Student: The target is a toxin from Mycobacteriales, possibly one domain of it, with this sequence: MGIKWTQSADKHEVDRADALNAIHNAYYVEDEFDDSRVPGQVKPTLYIGPPLRPGGPLLEVMVNIIPPSDVVIFHVMEAQERNLERMDD

The starting binder is a nanobody, numbered sequentially rather than by an antibody scheme: DVQLVESGGGLVQPGGSLRLSCAASGFTFSDYAMGWFRQAPGKEREFIGAIGRLLNFPYYAVSEKGRFTISRDNSKNTLYLQMNSLRPEDTAVYYCAAFGRGGSILPKDNYDYWGQGTLVTVSS

In silico complex, binder last:
Amino acid sequence: MGIKWTQSADKHEVDRADALNAIHNAYYVEDEFDDSRVPGQVKPTLYIGPPLRPGGPLLEVMVNIIPPSDVVIFHVMEAQERNLERMDD
Amino acid sequence: DVQLVESGGGLVQPGGSLRLSCAASGFTFSDYAMGWFRQAPGKEREFIGAIGRLLNFPYYAVSEKGRFTISRDNSKNTLYLQMNSLRPEDTAVYYCAAFGRGGSILPKDNYDYWGQGTLVTVSS
């Protein structure tokens, strides 16, 4: 079992510790998040949660879970409004 | 045998304060996000706020920010709601709930375990 980070996870320069906290303390979790790209792609899990510092902006984190136990974090940034609106559902 | 038991409700005058407690048993408390809801007479149960698995990560409904403070003590399996500057419109039954495994913490339907509620009455 391992946590792996792609280069795309670092694109928006969010600390990895903040991303892990957002997953751990998530306020929103959507398995099989629909990415509407190529059919047959593994659908990721979307997390929306807080950074380590209280009161900081919510983060969105996308993860592929690869059986049997690998976790690949490929998207981390401050949560965009379109994804924050999912919390109101 | 999961149980959530609220306590600390009662009669309080406007401008007063109350601290509600929610004692949890029958599950691993530290693995769950927890929420507070309330239901005023004749109204739908509404979200007040929630707290992540760690102590310092509360999320509040926009309308409640500033007067209410959510905290938890994982060593005591207890969730808290500190309510200050209470108003008559805060009169309601207050419920704690344990967050299920997916979706948003905002809708009540995503919570799997509920307490019985504790009545808070704000009246002069």

Where do they meet?

Tutor: The site centres on the target's strand Y27 to V29, flanked by its helical residues N21, H24, N25, M87 and D88 and nearby loops. The binder's CDR2 covers the H24 and N25 side, while CDR3 pairs with the strand and reaches M87. All structures and binding changes here are computed, not measured, with outcomes reflecting how a structure prediction model scores each interface.

Student: What happens with L54I and S104G in the binder?

Tutor: L54 rests against target H24 and N25, its backbone hydrogen bonding to N25. S104 contacts target Y28 and M87 and bonds to the M87 backbone. This design is inferior by the score, so the start remains the running best. The model cannot place the variant reliably. Losing the serine hydroxyl may matter, but the two effects cannot be separated.

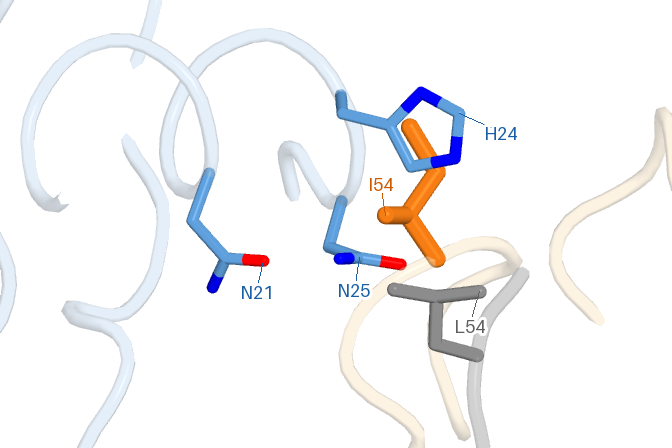
Binder L54I is overlaid on the earlier pose, with the old side chain gray, the new one orange, and target N21, H24 and N25 blue. The close-ups each come from a single predicted structure, whose polar contacts are dashed; the discussion ignores those that don't recur across predictions.

Student: What about G52Y with Y59I?

Tutor: G52 grazes target N25 and Y27, and Y59 lies against target Y27 and M87. The pair is predicted to diminish binding and is dropped. Its placement is uncertain. Tyrosine might crowd position 52, or isoleucine might poorly replace the broad ring at 59.

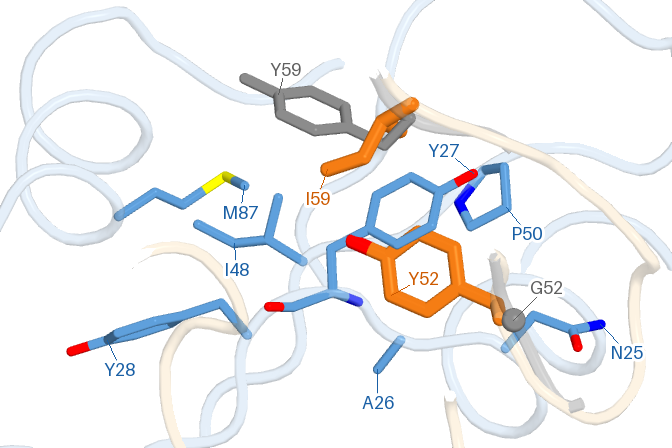
Binder G52Y and Y59I are overlaid on the earlier pose near target N25, Y27 and M87.

Student: And P107R?

Tutor: P107 makes only faint contact with target M87 and D89. The mutant is far superior by the score and becomes the running best. R107 lies against target D89 and hydrogen bonds to its backbone. Arginine probably helps by supplying reach and hydrogen bond donors that proline lacks, and its positive charge may suit this acidic end of the target.

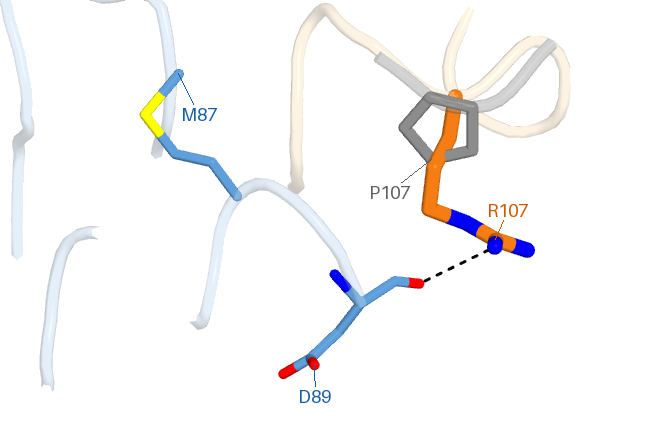
Binder P107R is shown with target M87 and D89.

Student: How does S104D fare on that background?

Tutor: S104 sits against target Y28 and M87, bonding to the M87 backbone. Aspartate is predicted to diminish binding sharply, so serine stays. No dependable arrangement emerges. A likely explanation is that a carboxylate cannot donate serine's hydrogen bond and is costly to bury.

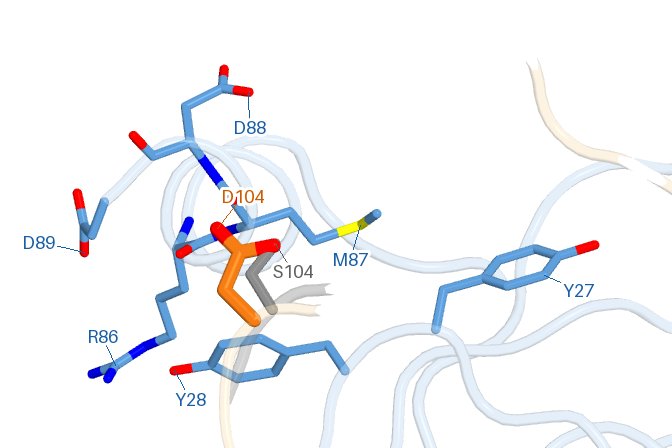
Binder S104D is overlaid on the earlier pose near target Y28, M87 and D88.

Student: What do L54S and N56D do together?

Tutor: Binder L54 touches target H24 and bonds through its backbone to N25, while binder N56 just brushes the target's P54. The pair is predicted to boost binding, and both mutations join the running best. S54 keeps the backbone bond and adds a side-chain hydrogen bond to target N25, while D56 remains peripheral. That added bond is a plausible cause, though neither mutation is tested alone.

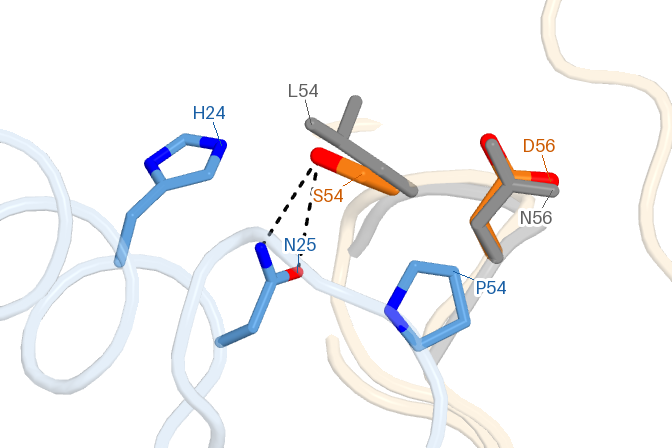
Binder L54S and N56D are shown with target H24, N25 and P54.

Student: What about G52R?

Tutor: G52 has only a glancing contact with target N25. This design is far inferior by the score and is set aside. R52 contacts target N25 and A26 and bonds to the A26 backbone, but binder R53 loses hydrogen bonds to target H24 and N25, and S54 loses one to N25. The bulk seems to displace its neighbours, so new contacts come at the expense of existing ones.

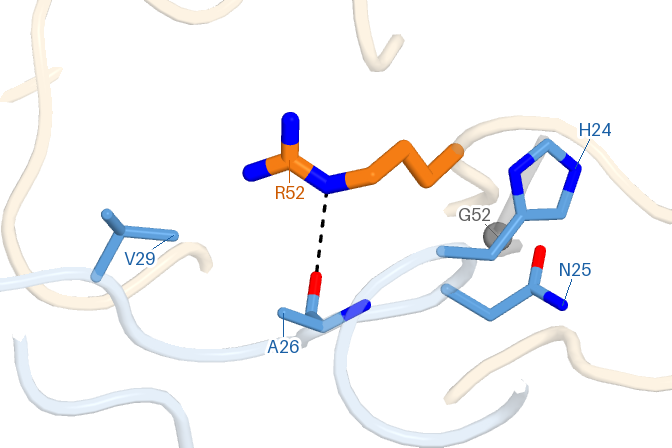
Binder G52R is shown with target H24, N25, A26 and V29.

Student: And S54Q with G103L?

Tutor: S54 bonds to target N25 through both backbone and side chain, and G103 pairs backbone to backbone with target V29. Together these mutations are predicted to diminish binding greatly, and neither is kept. The model finds no convincing placement. Either larger side chain could disrupt a close fit.

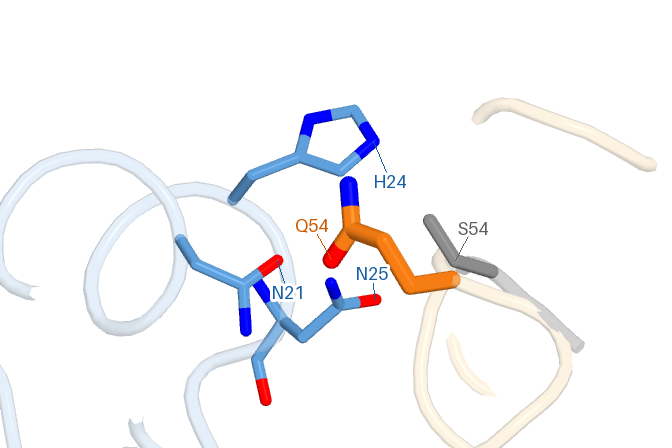
Binder S54Q is overlaid on the earlier pose near target N21, H24 and N25.

Student: How does S104I compare?

Tutor: The serine nestles against target Y28 and M87 and bonds to the latter's backbone. Isoleucine is far inferior by the score, leaving the running best unchanged. Its contacts cannot be read reliably. Glycine, aspartate and isoleucine all lack the hydroxyl, which suggests this position needs a small hydrogen bond donor.

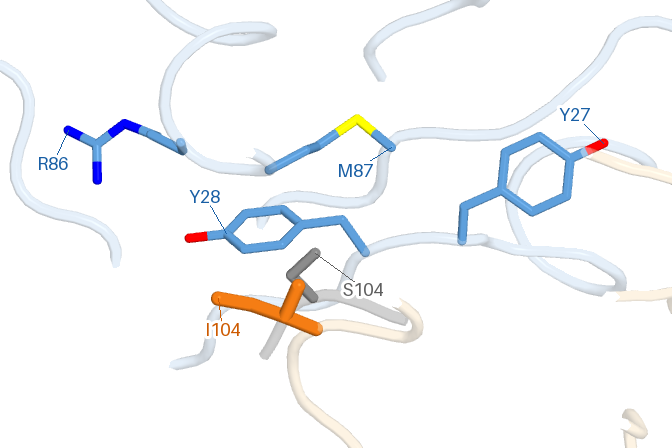
Binder S104I is shown with target Y27, Y28, R86 and M87.

Student: What comes of S54N with R107T?

Tutor: S54 hydrogen bonds to target N25, and R107 leans on target D89. The design is inferior by the score, so both stay. N54 only skims target H24 and N25, T107 scarcely reaches target M87, and binder P58 loses its backbone bond to target Y27. Contacts thin at both positions, so either mutation could be responsible.

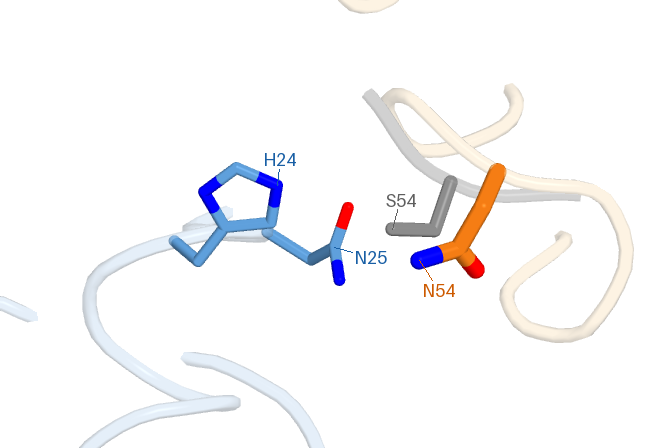
Binder S54N is shown with target H24 and N25.

Student: What about G103R?

Tutor: G103 shares a backbone hydrogen bond with target V29. Arginine is predicted to diminish binding markedly and is not retained. It keeps that bond, contacts target Y28 and E30, and forms a salt bridge with E30. Binder F57 and Y59 even gain contacts with target P51 and L58, respectively. However, binder R53 and S54 lose their hydrogen bonds to target N25. Accommodating a large side chain here probably shifts CDR2, at a cost the salt bridge cannot repay.

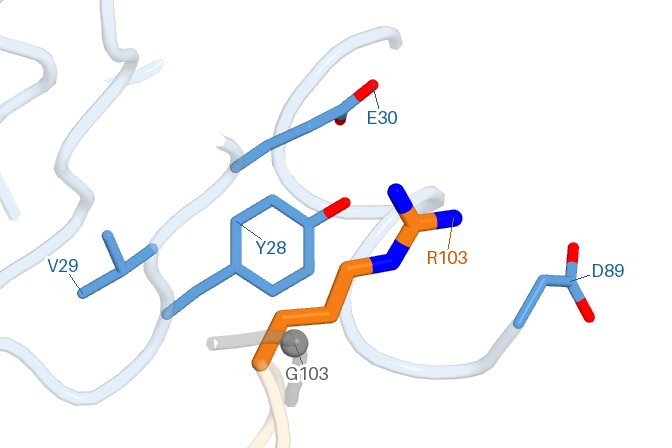
Binder G103R is shown with target Y28, V29, E30 and D89.

Student: And R53S with R101L?

Tutor: R53 lies against target H24, bonds to its side chain and backbone, and uses its own backbone to bond to N25. R101 hardly meets target V29. By the score this pair is inferior, and it is dropped. S53 retains bonds to target H24 and N25 but loses the packing and the bond to the H24 backbone, while L101 stays marginal. That points toward position 53 without isolating it.

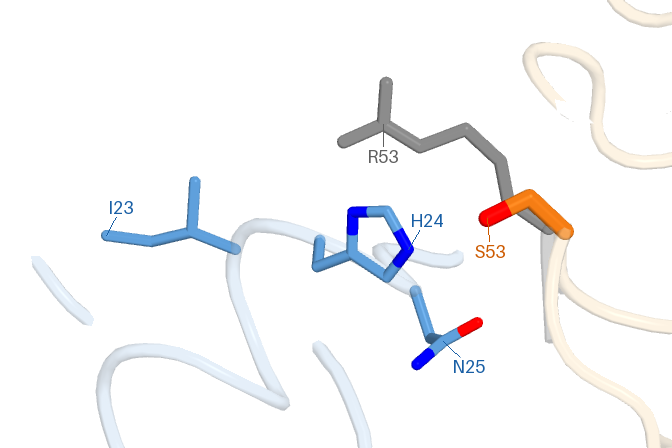
Binder R53S is shown with target I23, H24 and N25.

Student: What does G102T do?

Tutor: G102 makes light contact with target V29. Threonine is predicted to boost binding and enters the running best. T102 only brushes target V29 and D31, so the contacts do not explain the gain. It might make the loop less flexible, but that is conjecture.

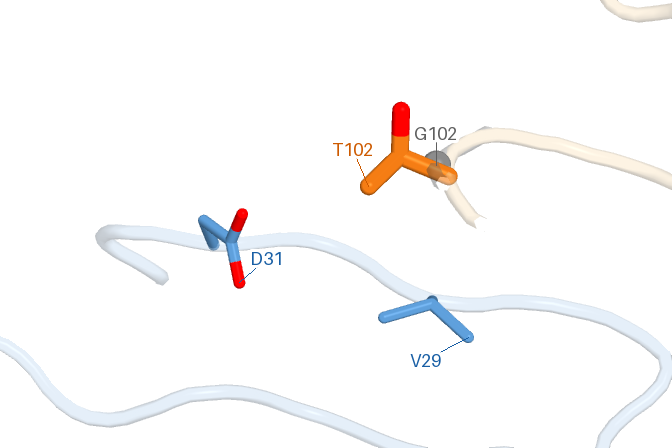
Binder G102T is shown with target V29 and D31.

Student: How about R101G with I105V?

Tutor: R101 grazes target V29, while I105 rests on target Y27 and pairs with its backbone. The design is about level by the score, and the running best stands. V105 preserves both interactions, G101 remains marginal, and binder T102 settles against target V29. Valine apparently does much the same job as isoleucine, although offsetting effects are possible.

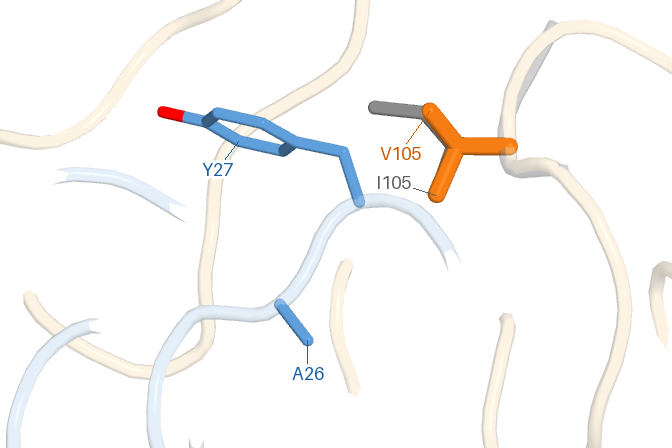
Binder I105V is shown with target A26 and Y27.

Student: What about R53V alone?

Tutor: R53 holds target H24 through packing and hydrogen bonds, with a backbone bond to N25. Valine is predicted to diminish binding, so arginine stays. V53 keeps the packing and the N25 bond but makes no hydrogen bond to H24, and binder P58 loses its bond to target Y27. Nonpolar contact alone seems not to replace arginine's polar tip.

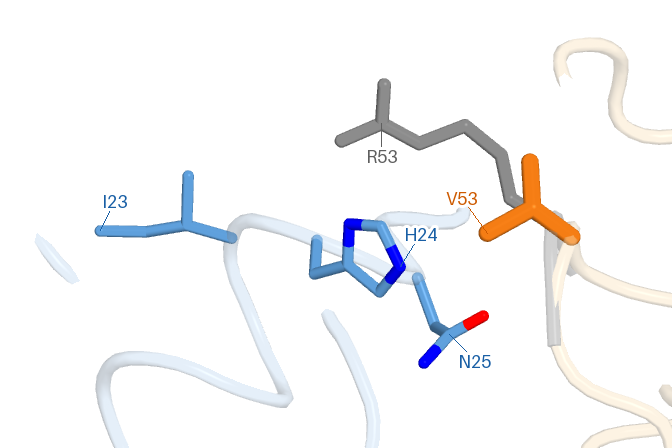
Binder R53V is shown with target I23, H24 and N25.

Student: And I105D?

Tutor: I105 lies against target Y27, their backbones hydrogen bonded. This design is far inferior by the score and is discarded. The model cannot settle on a placement. Since valine appears tolerated, the likely problem is a charge where the tyrosine favors a nonpolar neighbour.

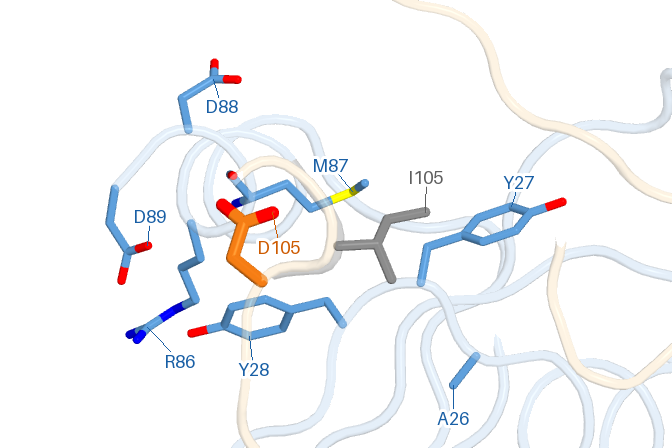
Binder I105D is overlaid on the earlier pose near target Y27, Y28 and M87.

Student: What happens with S54T?

Tutor: S54 bonds to target N25 through its backbone and hydroxyl. Predicted binding is essentially unchanged, and serine is kept. T54 makes the same bonds, suggesting that either small hydroxyl-bearing residue fits.

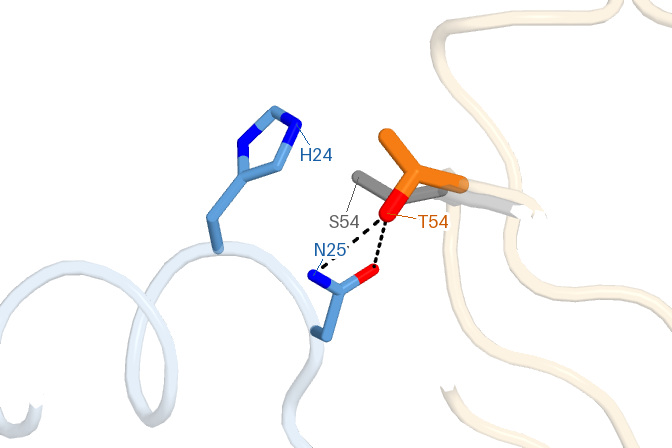
Binder S54T is shown with target H24 and N25.

Student: Which design ranks best overall?

Tutor: The one carrying L54S, N56D, G102T and P107R, which is far superior to the start by the score and has a confidently predicted interface. Its sequence is: DVQLVESGGGLVQPGGSLRLSCAASGFTFSDYAMGWFRQAPGKEREFIGAIGRSLDFPYYAVSEKGRFTISRDNSKNTLYLQMNSLRPEDTAVYYCAAFGRTGSILRKDNYDYWGQGTLVTVSS

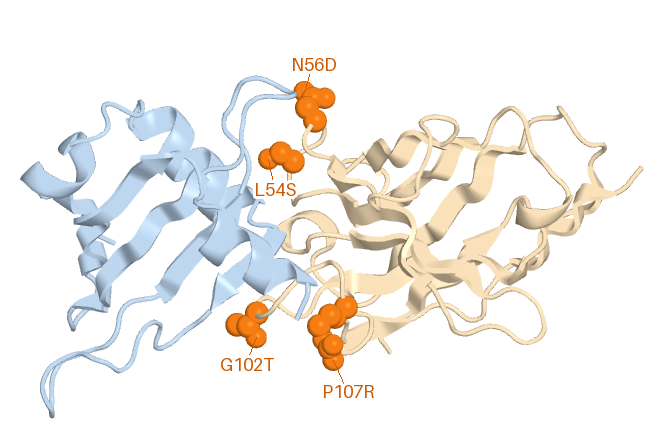
The final complex is shown with the target pale blue, the binder pale orange, and side chains that differ from the start as orange spheres.

Student: What does this target want from a binder?

Tutor: In CDR2, the predictions favor arginine at 53 against target H24 and a small hydroxyl side chain at 54 for target N25. Binder F57, P58 and Y59 gather around target Y27, with the aromatic rings reaching target P50, L52 and M87, though none is varied alone.

In CDR3, they favor backbone pairing with target V29 and Y27, using glycine at 103 and a branched nonpolar residue at 105. They also favor serine at 104 for the target's M87 backbone, arginine at 107 for its D89, and, for unclear reasons, threonine at 102.

They argue against bulk at binder positions 52 and 103, negative charge at 104 or 105, losing the hydroxyl at 104, and new contacts that cost the hydrogen bonds to target H24 and N25.